# A nanobody against the bacterial UPF0102 protein HY633_05535

A histidine, with a pair of arginines just beyond it on the same helix, marks this site on the bacterial UPF0102 protein HY633_05535. Beside the helix runs a strand whose backbone is available for hydrogen bonding.

Target sequence: MDRAALGLLGERAAELHLRRRGWSVIGRRVRTRSGEIDLVAMDGGEVVFIEVKTRRGDAFGPPEESITFRKRQKMRRAAHEFLRGRDLPYRIDVIAVEIRGGTARIRHYKAAVGEG

Starting nanobody: QVQLQESGGGLVQAGGSLRLSCAASERTFNIEAMGWFRQGPGKEREFAAAIRWFGSLKYYADSVKGRFTISRDNDKNTVYLQMNSLKPDDTAVYYCAALVFVAALSEYEDLYKIYWGQGTQVTVSS

Modelled complex:
Amino acid sequence: MDRAALGLLGERAAELHLRRRGWSVIGRRVRTRSGEIDLVAMDGGEVVFIEVKTRRGDAFGPPEESITFRKRQKMRRAAHEFLRGRDLPYRIDVIAVEIRGGTARIRHYKAAVGEG
Amino acid sequence: QVQLQESGGGLVQAGGSLRLSCAASERTFNIEAMGWFRQGPGKEREFAAAIRWFGSLKYYADSVKGRFTISRDNDKNTVYLQMNSLKPDDTAVYYCAALVFVAALSEYEDLYKIYWGQGTQVTVSS
Repeated sequence: MDRAALGLLGERAAELHLRRRGWSVIGRRVRTRSGEIDLVAMDGGEVVFIEVKTRRGDAFGPPEESITFRKRQKMRRAAHEFLRGRDLPYRIDVIAVEIRGGTARIRHYKAAVGEG
Repeated sequence: QVQLQESGGGLVQAGGSLRLSCAASERTFNIEAMGWFRQGPGKEREFAAAIRWFGSLKYYADSVKGRFTISRDNDKNTVYLQMNSLKPDDTAVYYCAALVFVAALSEYEDLYKIYWGQGTQVTVSS
């Protein structure tokens, strides 16, 4: 699996993961003033903003531990800009796509980016 | 196991069209999506297009959007890539790929396998 294909496959695989569970994907690569959101989906009545992280092989640790404070703040700002003041329940999830030896493992971490 | 056979490559003049086909050797119930990647001379392999095996969801790379159309025939276990308005930069080996669902390991974790065809050459002359 070539490195360039890994990133594009990861977002596609993450979307497939969500759709298998009946989620509605309502946005892809959504641009805001504070940055780009990889996926926006509905889990029931909750708006879920999703950061997709793709990596090859032997990466260790939960992917949310590698998200810097600055990145977390950008993600929160982008979420608020998307909501435009609407009082809707929301959260920020991370989906990790690990490709190793011709397999892809997709792990979904709910509410991985909290307040604070 | 899924084996993928591409066909339809060849030499074409700029502005021309080609239609690629990729047949899976046997239909498995677990094919989630099929698609195309390409690798140009001296370049890394890149995504071109993909289609979910069920439903209408399709994906395109920005570089081919509007010019390429992906489709499928589930009865023949075949995916197609219609390539129109071809440019010399589209010259590449085109690889078919299949994403096969293996298991839901939990509510939050899925496992897939990725199968690749052997590739078909597309050459676009100026």

All structures and effects here come from computation, not experiment. Numbering runs sequentially along each chain rather than by an antibody scheme. Mutations are always in the nanobody, and each mutant is compared with the parent sequence, the best design up to that point.

## CDR3 along the helix and strand

The mutant carrying A33L and Y108N is predicted to bind more tightly and becomes the parent sequence. In CDR1, Ala33 only grazes target Leu16, whereas Leu33 packs against both it and target Arg12. In CDR3, Asn108 keeps the tyrosine's backbone pairing with target His108 and trades packing on target Lys110 for a hydrogen bond. Either mutation could account for the gain.

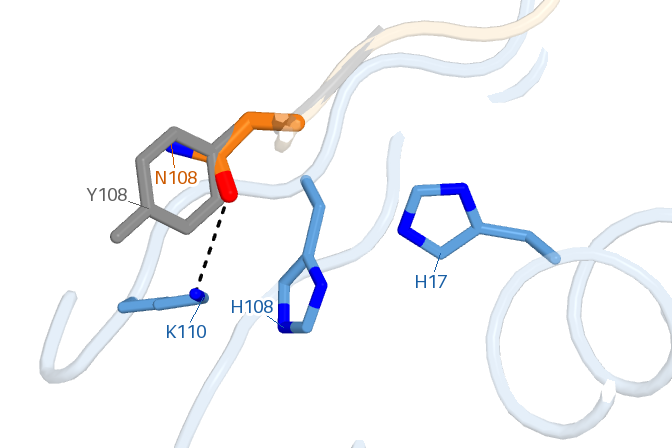
Y108N beside target His17, His108 and Lys110, with the old side chain gray, the new one orange and target residues blue. In every panel, a dashed line is a polar contact in that particular model; some don't hold up in repeat predictions, and the text doesn't count them.

Together, E32L, D110L and K113Q are predicted to be very harmful. Glu32 loses its salt bridge to target Arg20. Leu110 still pairs with the backbone of target Ile106, but gives up the aspartate's hydrogen bond to target His17 and salt bridges to Arg20 and Arg21. Gln113 adds hydrogen bonds to target Gly102 and Thr103, apparently poor compensation for removing acids from a basic patch.

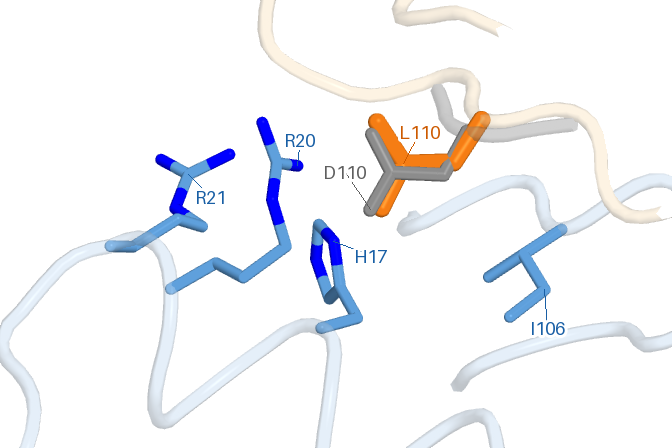
D110L with target His17, Arg20, Arg21 and Ile106.

With S106D, D110N and L111V, the nanobody is predicted to bind more weakly. Asp106 preserves the backbone hydrogen bond to target Arg21. Asn110 still bonds to target His17 but, being neutral, forms no salt bridges, and the shorter Val111 loses packing on target Thr103 and Arg105. Lost charge and looser packing may both contribute.

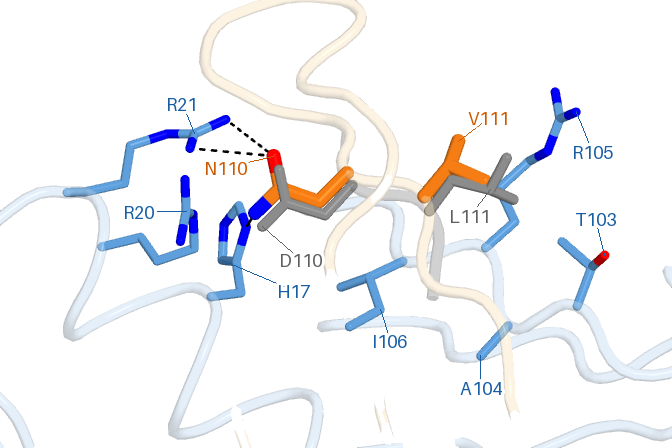
D110N and L111V with target His17, Arg20, Arg21 and Thr103 through Ile106.

The combination Y59W, N108Y, D110E and L111G is predicted to be harmful. Glu110 retains the salt bridges, Tyr108 still bonds to target Lys110, and Trp59 adds contacts with target Glu15 and Leu16. Gly111, however, has no side chain to lay across target Thr103 and Arg105, which may explain the decline.

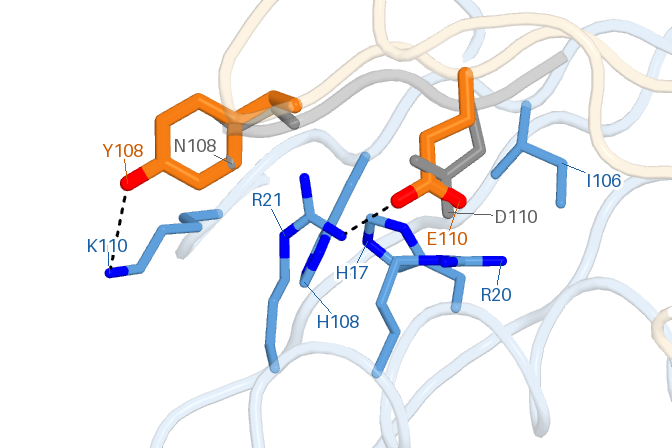
D110E and N108Y with target His17, Arg20, Arg21, Ile106, His108 and Lys110.

## CDR2 and the flanks of CDR3

The mutant with L57I, V100A and A104S is predicted to bind more tightly and takes over as the parent sequence. Ile57 only brushes target Arg28, Ser104 lies loosely by target Arg20 and Arg21, and position 100 has no lasting contact before or after. These contacts do not explain the gain, although packing grows elsewhere, including nanobody Phe37 against target Leu9.

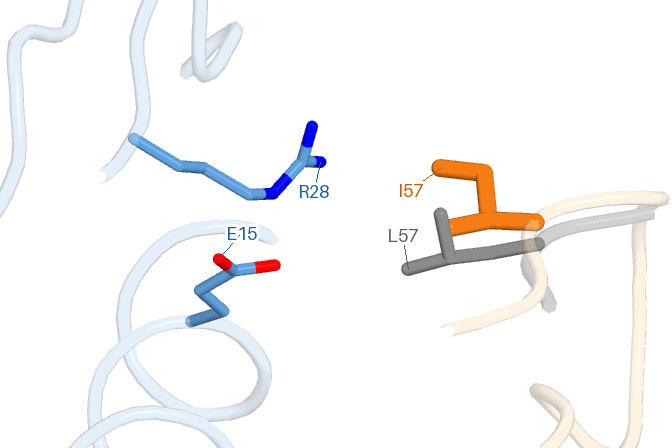
L57I with target Glu15 and Arg28.

Combining E32Y, E107I, Y112F and I114H is predicted to be severely harmful. No reliable binding arrangement emerges, so only the parent's contacts can be read. There, Glu32 and Glu107 form salt bridges with target Arg20 and Lys110, Tyr112 packs on target Leu16 and Ile106, and Ile114 rests on target Ile99, Gly102 and Ala104. Disturbing charged and nonpolar contacts at once may be too much.

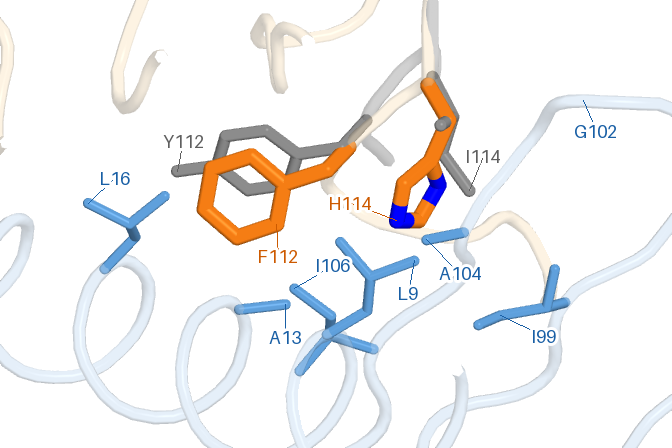
Y112F and I114H laid onto the parent's pose, with target residues including Leu16, Ile99, Gly102, Ala104 and Ile106.

Y59H, S104N, E107R and N108H give a mutant predicted to bind more weakly. Arg107 turns the salt bridge with target Lys110 into a meeting of positive charges, a likely penalty. The new histidines also drop hydrogen bonds, position 59 to target Glu15 and position 108 to target Lys110. Asn104 remains peripheral.

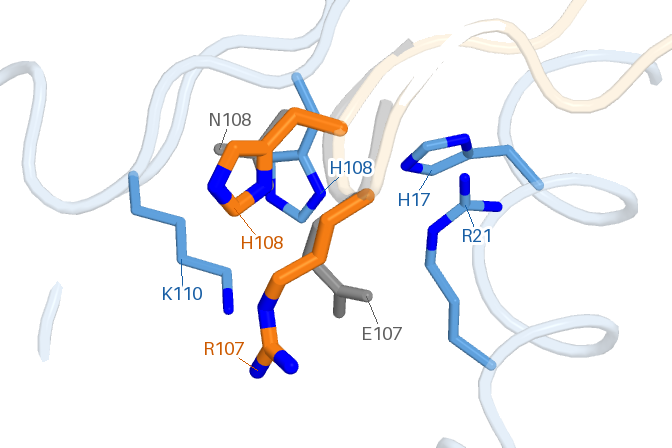
N108H and E107R with target His17, Arg21, His108 and Lys110.

The set F29D, R52L, W53L and F54S is predicted to be helpful and is carried forward as the parent sequence. In CDR2, Arg52 packs on target Leu16 but sits close to the like charge of target Arg19. Leu52 packs on both without that repulsion. This is the most plausible cause, since the other mutated positions make no steady contact, but it is not tested alone.

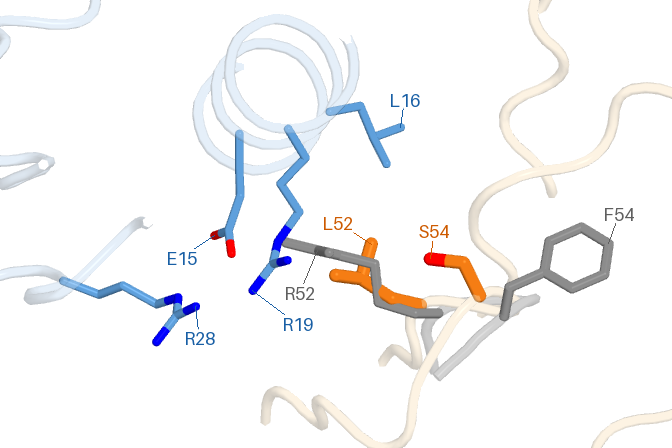
R52L and F54S with target Glu15, Leu16, Arg19 and Arg28.

## The strand edge and neighboring helix face

A mutant bearing L33T and I114K is predicted to bind much more weakly. Thr33 touches target Leu16 in place of Arg12. Lys114 keeps the backbone pairing with target Gly102, but loses packing on target Ala104 and brings a charge against target Leu9 and Ile99. Such nonpolar surroundings probably suit lysine poorly.

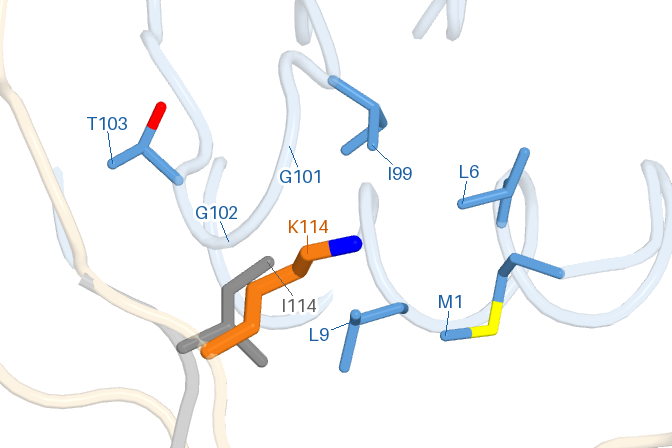
I114K with target residues including Leu9, Ile99, Gly102 and Thr103.

S106A, N108S, E109P and L111V are jointly predicted to be harmful. Ala106 lets go of target Arg21, Ser108 loses its bonds to target His108 and Lys110, and Pro109 forfeits the salt bridge to target Arg105. Val111 no longer packs on target Thr103. Proline lacks a backbone NH and restricts the chain, so it may also distort this stretch of CDR3.

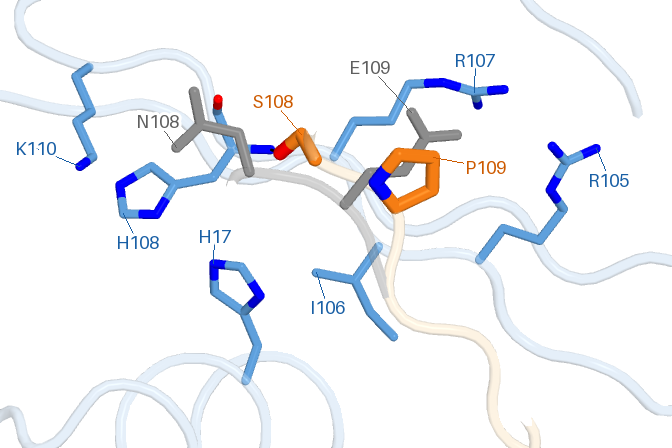
N108S and E109P with target His17, Arg105 through His108, and Lys110.

Weaker binding is predicted for L33A, Y59F, L99F and I114V. Ala33 leaves target Arg12 for Leu16, and Phe59 lacks the hydroxyl to bond with target Glu15. Val114 keeps its backbone pairing but loses the isoleucine's packing. Phe99 touches the same target residues as leucine, Leu9, Ala13 and Leu16, so the other mutations offer clearer explanations.

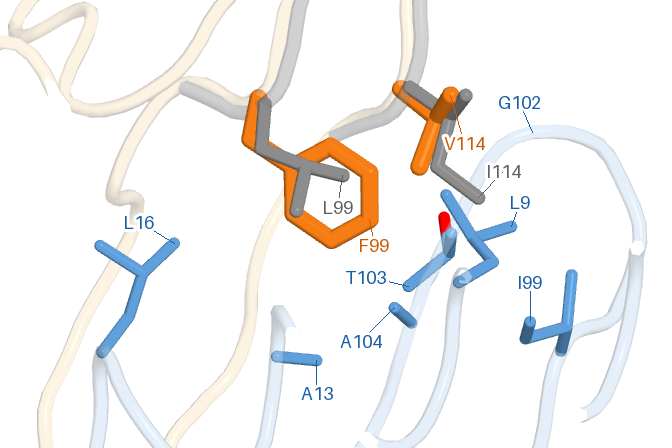
I114V and L99F with target residues including Leu9, Ala13, Leu16, Ile99 and Ala104.

The E32R, L52G and I114F mutant is predicted to bind far more weakly. Arg32 faces target Arg20 with repulsion where there was a salt bridge, and Gly52 abandons target Leu16 and Arg19. Phe114 still packs, reaching target Met1 and Thr103 while leaving Ala104. The charge reversal and missing leucine seem the likelier causes.

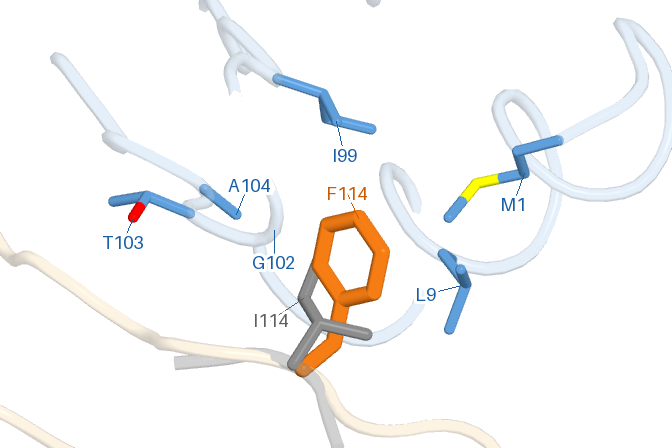
I114F with target Met1, Leu9, Ile99 and Gly102 through Ala104.

## The rim of the interface

I57A, L99F, L105M and N108I are predicted to weaken binding. Ile108 pairs with target His108, but its hydrocarbon side chain cannot hydrogen-bond to target Lys110. Ala57 and Met105 lose already faint contacts, and Phe99 again keeps the leucine's partners. Several small losses may add up.

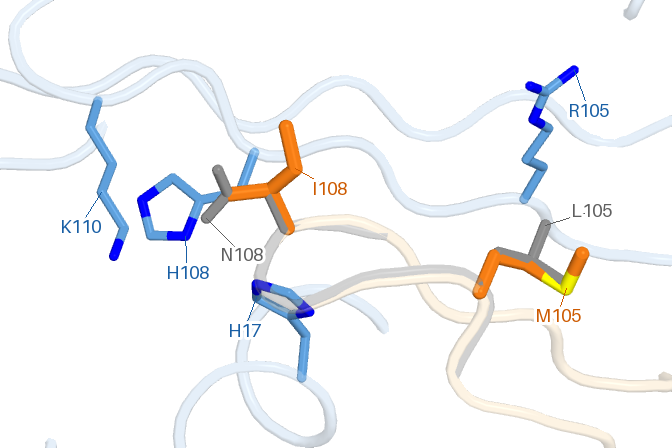
N108I and L105M with target His17, Arg105, His108 and Lys110.

Introducing F101L, S104N, S106I and L111Y is predicted to be harmful. Leu101 still packs on target Arg20, and Asn104 changes little. Tyr111 gains a hydrogen bond to target Arg105 but leaves Thr103, while the nanobody's Ile106 loses the backbone bond to target Arg21. Nanobody Asn108 also releases target Lys110, suggesting that the loop shifts.

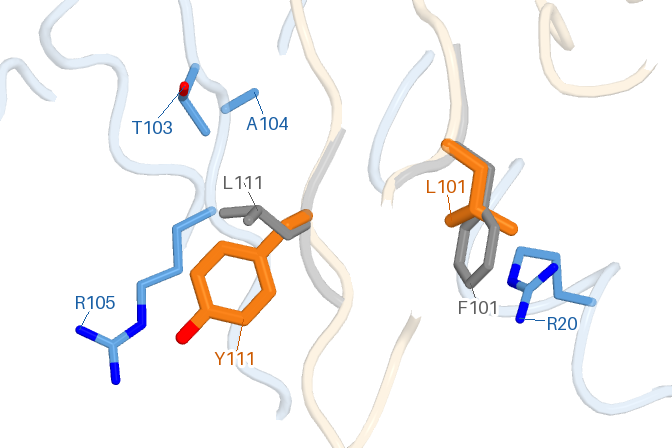
L111Y and F101L with target Arg20, Thr103, Ala104 and Arg105.

The pair G55D and E107P is predicted to be harmless, with essentially unchanged binding, and is not carried forward. Asp55 gains a salt bridge to target Arg19. Pro107 loses the one to target Lys110 but keeps the backbone bond to target Arg21. The changes may cancel, or each may matter little.

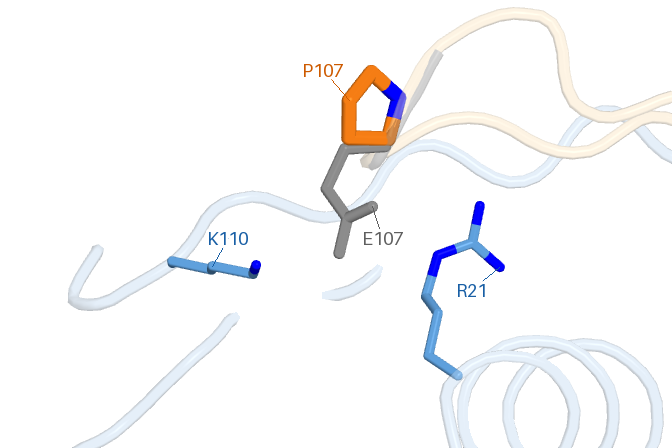
E107P with target Arg21 and Lys110.

## The whole interface

The best design carries F29D, A33L, R52L, W53L, F54S, L57I, V100A, A104S and Y108N. It has a confidently modelled interface and is predicted to bind much more tightly than the starting nanobody.

Final nanobody: QVQLQESGGGLVQAGGSLRLSCAASERTDNIELMGWFRQGPGKEREFAAAILLSGSIKYYADSVKGRFTISRDNDKNTVYLQMNSLKPDDTAVYYCAALAFVASLSENEDLYKIYWGQGTQVTVSS

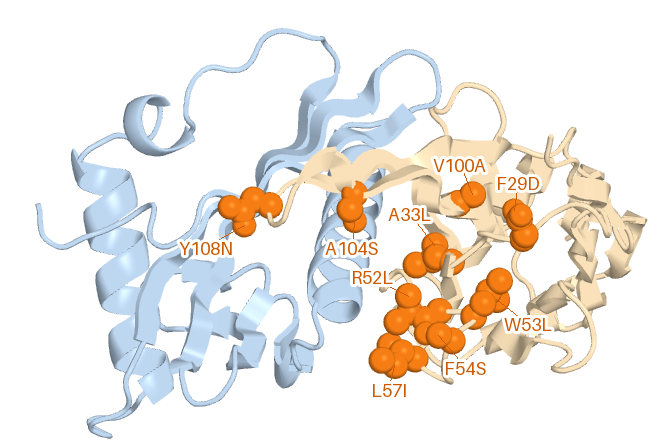
The final complex, with the target pale blue, the nanobody pale orange and side chains that differ from the start as orange spheres.

Because mutations come in groups, preferences at single positions remain inferences. The predictions favor a CDR3 that pairs with the target's backbone through Asn108, Asp110, Tyr112 and Ile114. They favor acids facing basic residues: Glu32 by target Arg20, Glu109 by target Arg105, and Asp110 by target His17 and Arg21. Nanobody Ser106, Asn108 and Tyr59 supply hydrogen bonds to target Arg21, Lys110 and Glu15, respectively.

For packing, the predictions favor leucines at nanobody positions 33, 52 and 99 against the helix, leucine at 111 across the strand, and isoleucine at 114 against target Ile99. They argue against positive charges at 32, 52, 107 or 114, neutral residues at 32 or 110, and smaller side chains at 33, 111 or 114.